# Reviewing a nanobody interface with a Gat-family PTS IIB component

The surface covered by the starting nanobody comprised two loops, one rich in glycine and the other in threonine, and neighboring helical patches bearing hydrophobic side chains. It belonged to a Gat-family PTS system IIB component from Bacillales.

Target sequence: MKKVLVICGTGIATSTVIMNKLKEFFAEKQMQVQLDQSKVSDILSVGNDYDLIVSTTIVPPTIKTKVVNAIPLLTGVGKEKVFNDILEALK

Starting nanobody (VHH): EVQLVESGGGVVQPGGSLRLSCAASGFTISDWILYWYRQAAGIERELIASIDADGVTQYVDSVKGRFTISRDNSENTMYLQMNSLRAEDTGLYYCAALVFDPSRGEFRLYWGQGTLVTVSS

In silico complex, binder last:
């Protein structure tokens, strides 16, 4: 089962929006994905254990996991490209 | 109305320093993620630094150790201190903020107009 980590830099509302959009997307694609969320300050301890990081901010370069920009999921602008990038990263 | 206004750009020699300012109005900067982007000619805008609501900062490798993002909550202003400037740092520098708009029920990414930094010998 693929594991995706969501990194948000602002409060609970940001996390909730991204998490819900990703849950809907993976359900539509009939994909079983483990979704977790964390603060960027905690990423060094766990970030390399994930298949993909979806982030609203810069991820430290010591993290080798692939990163996809989450901002389009929040604003709606360019979200289709982000969803396609997520699918490619989880193949 | 949300506004971001950059200032402090200019012409500087390699090895020099500049301090950019981003004055914000229409929202409280300490509640949101703020960003600095830069754009060199013919290249897409690149995120180079961020500061989140908790005050946690992140930098891309090319600027880490040379640039420092900070904020002054009493002045509602974000800063970018740029030291040890190089020719490849030349470009338009933009501040940006990711702010929730409750009237629309969505986040928006707001941009300043940019301030030009030229590093040349």
């Amino acid at each position: 089962m693929k594991k995706v980590l969501v990194i948000c830099g602002t409060g609970i509302a940001t996390s909730t929006v991204i998490m819900n959009k990703l849950k809907e997307f993976f359900a539509e694609k009939q994909m079983q994905v483990q979704l977790d969320q964390s603060k960027v300050s905690d990423i060094l301890s766990v970030g390399n254990d994930y298949d993909l990081i979806v982030s609203t901010t810069i991820v430290p370069p010591t993290i080798k996991t692939k990163v996809v920009n989450a901002i389009p999921l929040l604003t709606g602008v360019g979200k289709e490209k982000v969803f396609n990038d997520i699918l490619e990263a989880l193949k | 109305e949300v506004q971001l206004v950059e200032s402090g750009g200019g012409v500087v020699q390699p090895g020099g320093s500049l301090r950019l300012s981003c004055a914000a109005s229409g929202f409280t900067i300490s509640d949101w993620i703020l960003y600095w982007y830069r754009q060199a000619a013919g290249i897409e805008r690149e995120l180079i630094a961020s500061i989140d609501a908790d005050g946690v900062t992140q930098y891309v490798d090319s600027v880490k150790g040379r640039f420092t993002i900070s904020r002054d909550n009493s002045e509602n202003t974000m800063y970018l201190q740029m030291n040890s400037l190089r020719a490849e740092d030349t470009g338009l520098y933009y501040c940006a903020a990711l702010v929730f708009d409750p009237s629309r029920g969505e986040f928006r990414l707001y941009w300043g107009q940019g301030t030009l930094v030229t590093v040349s010998s």

Every structure and binding change described here was computed, and none was measured. Residues are numbered sequentially along each chain, with no antibody numbering scheme. All substitutions were in the binder, and each mutant was made from and compared with the baseline, the best design up to that point.

## 1. Positions 31, 33 and 56

Changing aspartate 31 to serine, isoleucine 33 to aspartate and valine 56 to glutamate was predicted to improve binding. In CDR1, Ile33 had rested against the target's Gly9 and Thr10. Asp33 kept the Gly9 contact and hydrogen-bonded to Thr10, which also gained a bond from the backbone of binder Ala53. Position 31 made no stable contact, and position 56 stayed peripheral. The target loop may prefer a polar partner, although Asp33 was not tested alone. All three substitutions entered the baseline.

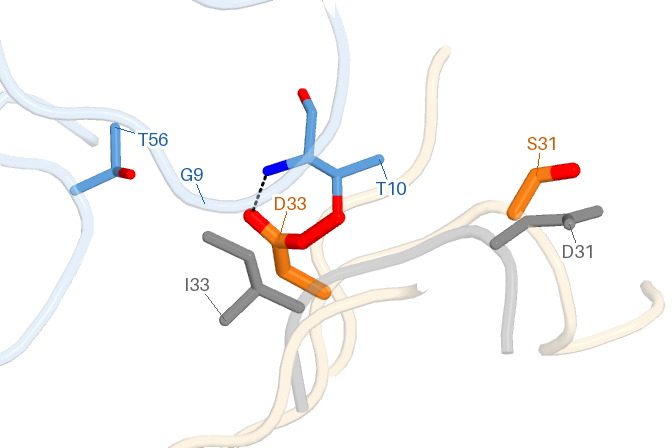
Isoleucine 33 to aspartate and aspartate 31 to serine, with old side chains in gray, new ones in orange, and target Gly9, Thr10 and Thr56 in blue. Only one of the repeated predictions is pictured each time, with dashes for its possible hydrogen bonds; the text goes by what most predictions agree on, which may be fewer bonds.

## 2. Positions 98 and 108

Leucine 98 to threonine with arginine 108 to glycine gave a predicted loss. In CDR3, Thr98 retained leucine's contact with target Ile71 and added Leu74, while position 108 only grazed target Thr75 before and after. These contacts did not explain the loss, and the baseline stood.

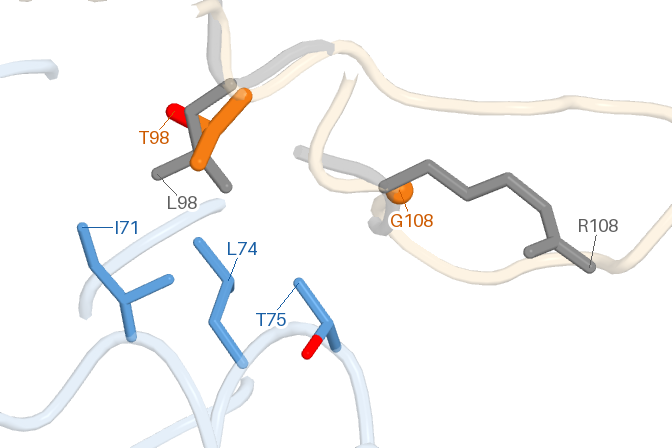
Leucine 98 to threonine and arginine 108 to glycine, with target Ile71, Leu74 and Thr75.

## 3. Positions 31, 50 and 107

The mutant combining serine 31 to asparagine, serine 50 to glutamate and phenylalanine 107 to leucine was predicted to bind far worse. In the baseline, Ser50 of CDR2 hydrogen-bonded to target Thr57, and Phe107 of CDR3 lay against target Ala13, Thr14 and Leu74. The mutant could not be placed reliably and was dropped. Crowding by glutamate and loss of the aromatic ring were both plausible causes.

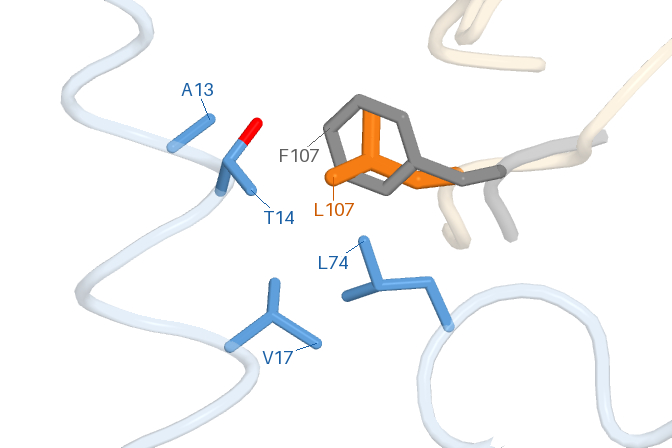
Phenylalanine 107 to leucine, with target Ala13, Thr14, Val17 and Leu74.

## 4. Positions 32, 98 and 106

Together, tryptophan 32 to tyrosine, leucine 98 to threonine and glutamate 106 to glycine were computed to be favorable. Tyr32 packed against target Ile12, whereas tryptophan had found no lasting partner. Position 98 shifted from target Ile71 to Leu74, and Gly106 gave up marginal contacts with target Leu74 and Thr75.

Elsewhere, binder Ser31 formed a backbone-to-backbone hydrogen bond with target Ile12, and binder Asp52 bonded to the backbone and side chain of target Thr10, though Phe107 lost target Thr14. The smaller side chains may have let the binder settle against the glycine-rich loop. All three were carried forward, including Thr98, which had been part of a predicted loss in mutant 2.

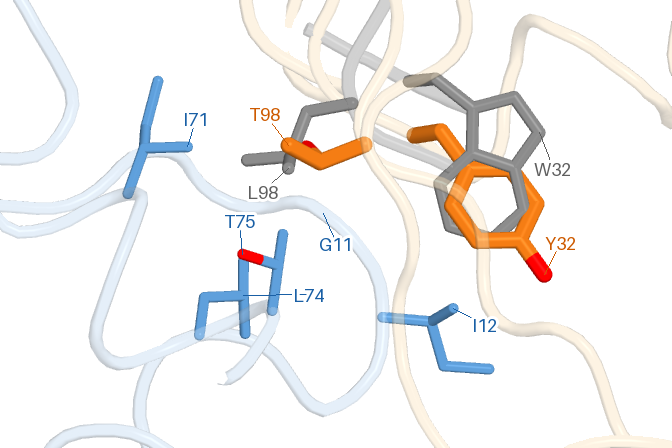
Leucine 98 to threonine and tryptophan 32 to tyrosine, with target Gly11, Ile12, Ile71 and Leu74.

## 5. Positions 54, 58 and 107

A large predicted loss followed from aspartate 54 to threonine, glutamine 58 to tyrosine and phenylalanine 107 to lysine. Asp54 had contacted target Thr10 and formed a salt bridge with target Lys39, Gln58 had met target Val40, and Phe107 had covered target Ala13, Val17 and Leu74. No dependable complex emerged, and the baseline was kept. A charge on that nonpolar patch would probably be costly, but its effect could not be separated from the CDR2 changes.

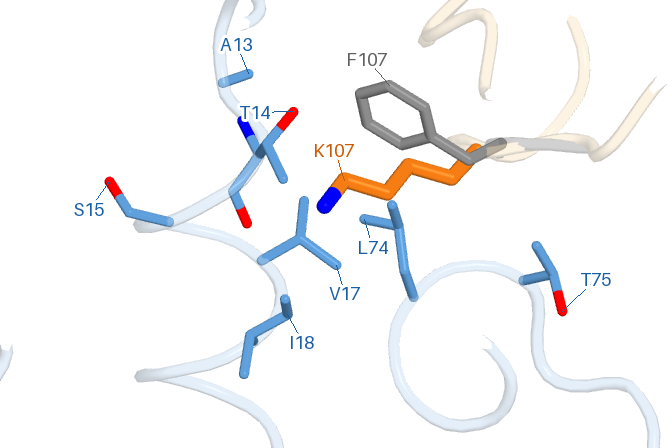
Phenylalanine 107 to lysine, overlaid on the baseline's pose, with target residues including Ala13, Val17 and Leu74.

## 6. Positions 54 and 107

Aspartate 54 to glutamate and phenylalanine 107 to valine were predicted to impair binding severely. Glu54 preserved aspartate's contacts with target Thr10 and its salt bridge to Lys39. Val107 still met target Ala13 and Val17 but no longer reached Leu74. Binder Tyr35, Ala53 and Thr98 lost packing against target Ile71, Thr10 and Leu74, respectively, while Ser31 and Leu109 gained it against target Ile12 and Thr75. The shorter side chain at 107 seemed the likelier cause. Neither substitution was kept.

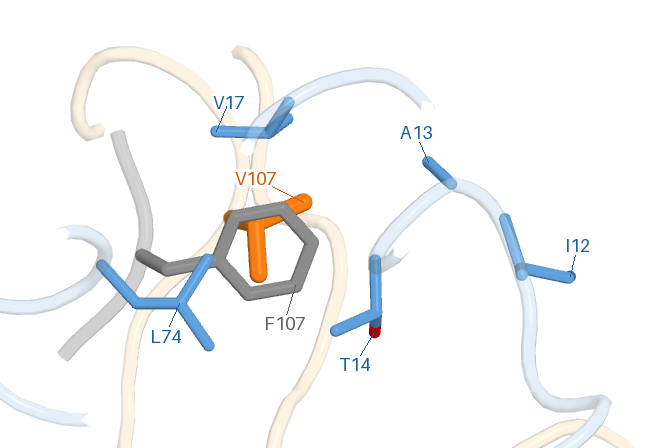
Phenylalanine 107 to valine, with target Ala13, Val17 and Leu74.

## 7. Positions 31, 33 and 98

Serine 31 to asparagine, aspartate 33 to isoleucine and threonine 98 to leucine were computed to be strongly unfavorable. Asn31 lost the backbone bond to target Ile12. Ile33 still touched target Gly9 but could not replace aspartate's hydrogen bonds to the backbone of Thr10 and Gly11, and binder Asp52 also lost its bonds to Thr10. Leu98 met target Ile71 in place of Leu74.

Exposed backbone NH groups are good partners for carboxylates, so dismantling this network probably contributed to the result. The baseline remained in place.

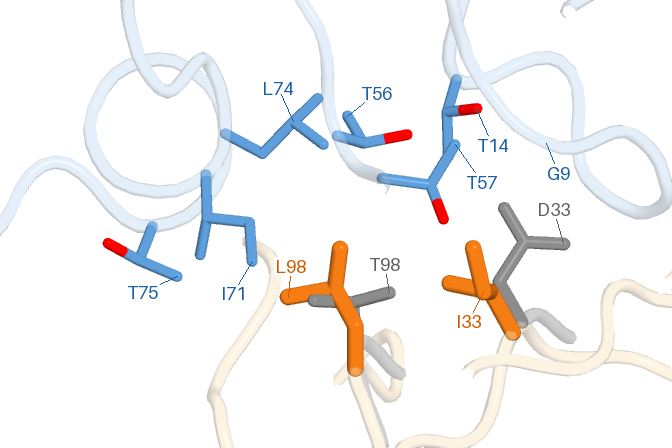
Aspartate 33 to isoleucine and threonine 98 to leucine, with target residues including Gly9, Ile71 and Leu74.

## 8. Positions 33, 98 and 109

With aspartate 33 to histidine, threonine 98 to tryptophan and leucine 109 to glutamine, the nanobody was predicted to bind much worse. Asp33 had bonded to the target's glycine-rich loop, Thr98 had rested on target Leu74, and Leu109 had only brushed target Ile71 and Thr75. Larger rings at 33 and 98 may not have fitted, but the mutant's placement was too uncertain to show this. It was set aside.

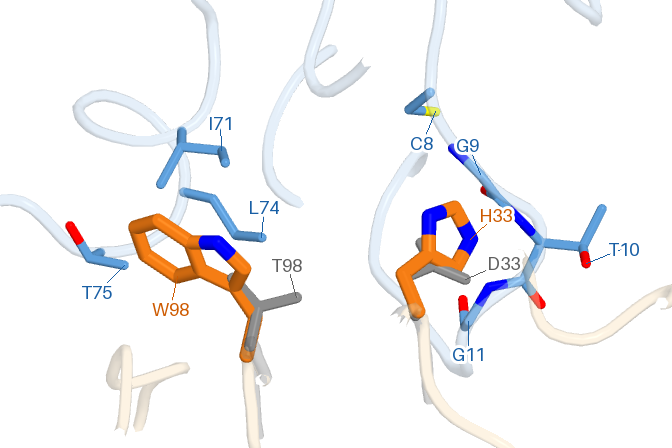
Aspartate 33 to histidine and threonine 98 to tryptophan, overlaid on the baseline's pose, with target Gly9, Thr10, Gly11, Ile71 and Leu74.

## 9. Positions 50 and 107

Serine 50 to asparagine plus phenylalanine 107 to glutamate was predicted to be very harmful. The pair replaced the hydroxyl group bonded to target Thr57 and the ring covering target Ala13, Val17 and Leu74. New contacts could not be assigned with confidence, although a carboxylate would be expected to suit that hydrophobic patch poorly. The baseline was unchanged.

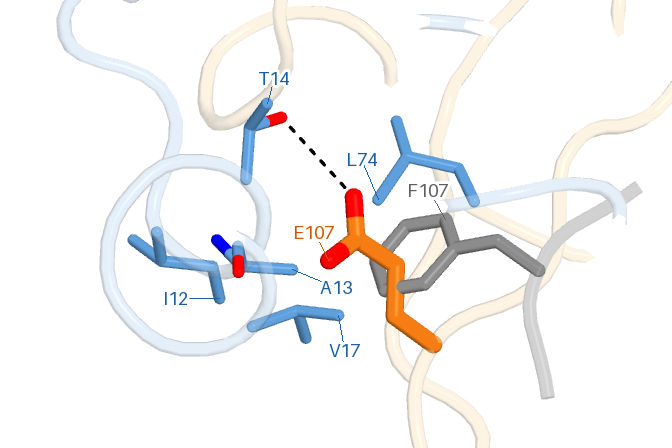
Phenylalanine 107 to glutamate, with target Ala13, Val17 and Leu74.

## 10. Positions 32 and 50

Tyrosine 32 to phenylalanine and serine 50 to threonine were predicted to impair binding. Phe32 only skimmed target Gly11 and Ile12, where tyrosine had packed against Ile12. Thr50 kept the hydrogen bond to target Thr57 and added contact with Ile58. Binder Phe107 regained target Thr14, but Leu47 lost target Thr57 and Asp52 lost its bond to the target's Thr10 backbone. Either conservative change might have disturbed the fit, and neither was retained.

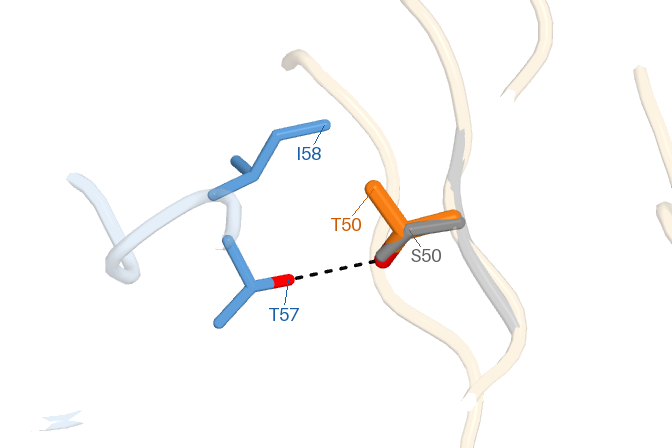
Serine 50 to threonine, with target Thr57 and Ile58.

## 11. Positions 32 and 107

Tyrosine 32 to methionine with phenylalanine 107 to tyrosine produced a large predicted loss. The original rings had contacted target Ile12 and the target's Ala13, Val17 and Leu74 patch, respectively. The mutant had no trustworthy binding geometry and was discarded. The added hydroxyl at 107 may have been hard to accommodate, or removing the ring at 32 may have been responsible.

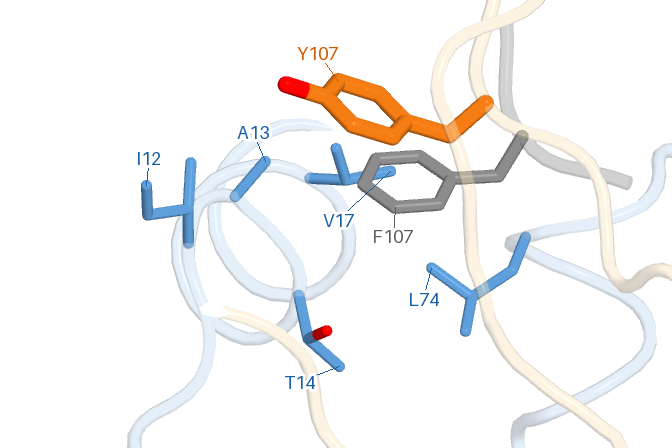
Phenylalanine 107 to tyrosine, with target Ile12, Ala13, Val17 and Leu74.

## 12. Positions 59 and 108

Tyrosine 59 to lysine with arginine 108 to glycine produced a predicted gain. Both positions stayed at the rim, with 59 grazing target Ile58 and 108 grazing target Thr75, so their contacts offered no explanation. Gly108 had also appeared in mutant 2, a predicted loss, and could not be called helpful by itself. Both substitutions joined the baseline.

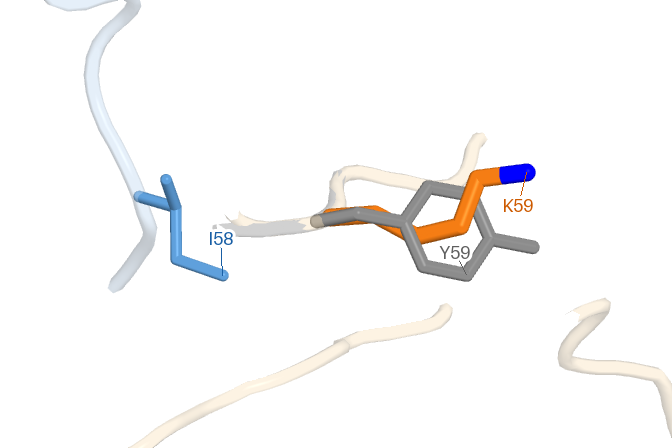
Tyrosine 59 to lysine, with target Ile58.

## 13. Positions 98, 104 and 107

Threonine 98 to methionine, arginine 104 to asparagine and phenylalanine 107 to isoleucine were computed to be highly unfavorable. Thr98 had touched target Ile71 and Leu74 in this baseline, whereas Met98 kept only Leu74. Ile107 held target Ala13 and gained Thr14 but lost Val17 and Leu74. Position 104 had no stable partner either way. Binder Tyr35 also lost target Ile71, and Asp52 lost its bond to the target's Thr10 backbone. Poorer coverage of the helical patch was a likely cause, and the mutant was dropped.

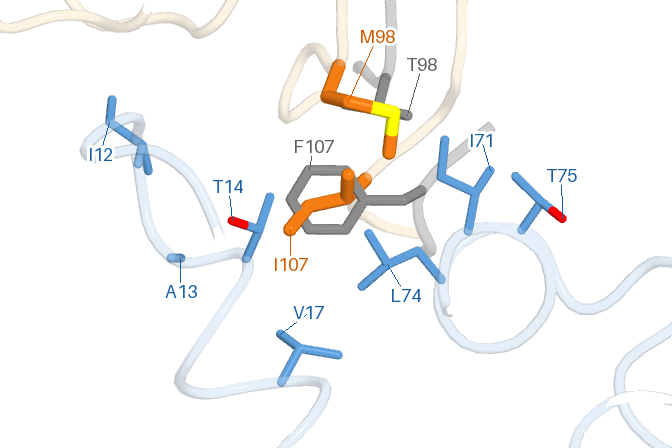
Phenylalanine 107 to isoleucine and threonine 98 to methionine, with target Ala13, Thr14, Val17, Ile71 and Leu74.

## 14. Positions 53, 54 and 109

The mutant carrying alanine 53 to tryptophan, aspartate 54 to threonine and leucine 109 to threonine was predicted to bind far worse. Ala53 and Asp54 had both pressed against target Thr10 and bonded to it through their backbones, while Leu109 had been peripheral. A bulky indole or a branched threonine could have distorted this close approach, though no reliable structure supported the idea. The baseline stood.

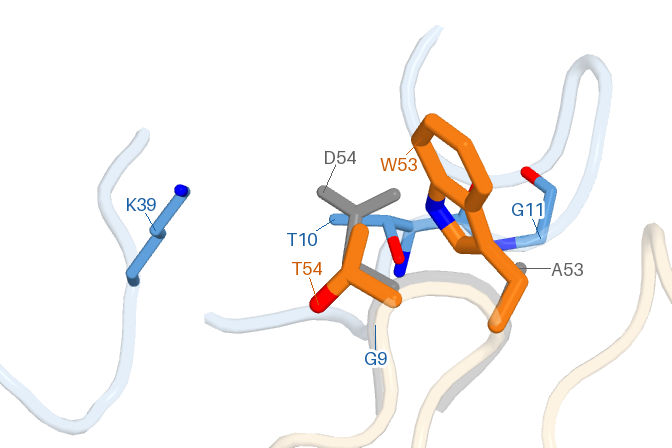
Alanine 53 to tryptophan and aspartate 54 to threonine, overlaid on the baseline's pose, with target Gly9, Thr10, Gly11 and Lys39.

## 15. Positions 59 and 107

Lysine 59 to isoleucine and phenylalanine 107 to threonine were predicted to be strongly harmful. Position 59 remained in glancing contact with target Ile58. Thr107 scarcely reached target Ala13, Val17 and Leu74, all of which phenylalanine had covered, and binder Tyr35 again lost target Ile71. Threonine was probably too small and polar for this patch. Neither substitution was adopted.

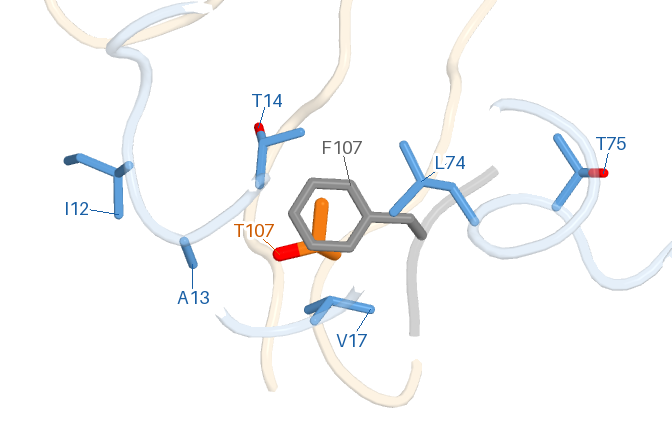
Phenylalanine 107 to threonine, with target Ala13, Val17 and Leu74.

## 16. Positions 35 and 108

Changing tyrosine 35 to leucine and glycine 108 to isoleucine was predicted to impair binding greatly. Tyr35 had packed against target Ile71, but Leu35 only brushed it and target Thr56. Ile108 remained marginal beside target Thr75. Binder Asp52 lost its bond to the target's Thr10 backbone, and Phe107 lost target Ala13. Shorter reach at 35 or a more restricted CDR3 backbone could have contributed, and the baseline was retained.

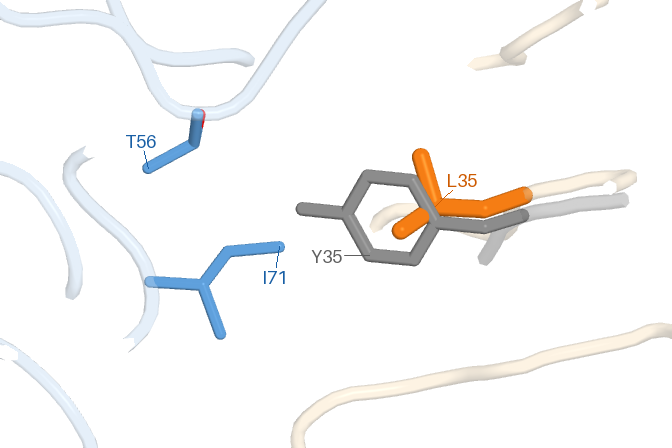
Tyrosine 35 to leucine, with target Thr56 and Ile71.

## The resulting design and the target's preferences

Mutant 12 was the best design overall, with a confidently modelled interface, and was predicted to bind far better than the starting nanobody. It carried Ser31, Asp33 and Glu56 from mutant 1, Tyr32, Thr98 and Gly106 from mutant 4, and its own Lys59 and Gly108.

Final nanobody: EVQLVESGGGVVQPGGSLRLSCAASGFTISSYDLYWYRQAAGIERELIASIDADGETQKVDSVKGRFTISRDNSENTMYLQMNSLRAEDTGLYYCAATVFDPSRGGFGLYWGQGTLVTVSS

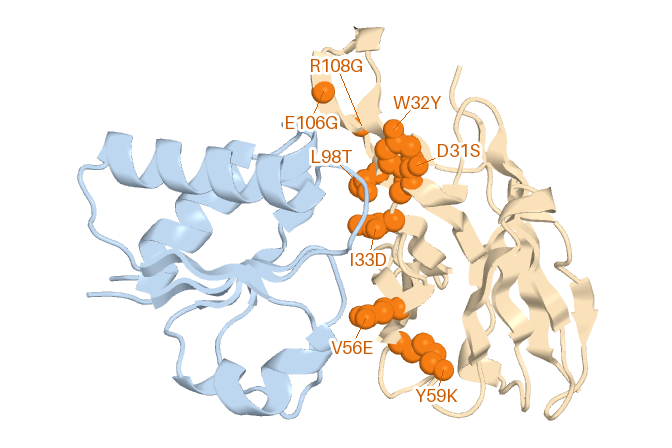
The final complex, with the target in pale blue, the binder in pale orange and side chains that differ from the start as orange spheres.

The predictions favored a close, polar fit around the target loop from Gly9 to Ile12. Binder Asp33 and Asp52 supplied short carboxylates, Ser31, Ala53 and Asp54 supplied backbone hydrogen bonds, and Tyr32 covered target Ile12. An acidic residue near target Lys39 also appeared suitable, with Glu56 providing that salt bridge in the final model.

On the target's Ala13, Val17, Ile71 and Leu74 surface, the predictions favored the rings of binder Phe107 and Tyr35 alongside a compact Thr98. Every mutant that replaced Phe107 was a large predicted loss, although each carried other substitutions. Along the target's other loop, the favored design kept the small hydroxyl side chain of Ser50 at target Thr57 and the nonpolar Leu47 and Val60 at target Ile58.

The predictions argued against smaller or charged residues at 107, loss of the carboxylate at 33 or the tyrosines at 32 and 35, and added bulk at 50, 53 or 98. Because the substitutions always came in groups, each of these preferences remained an inference.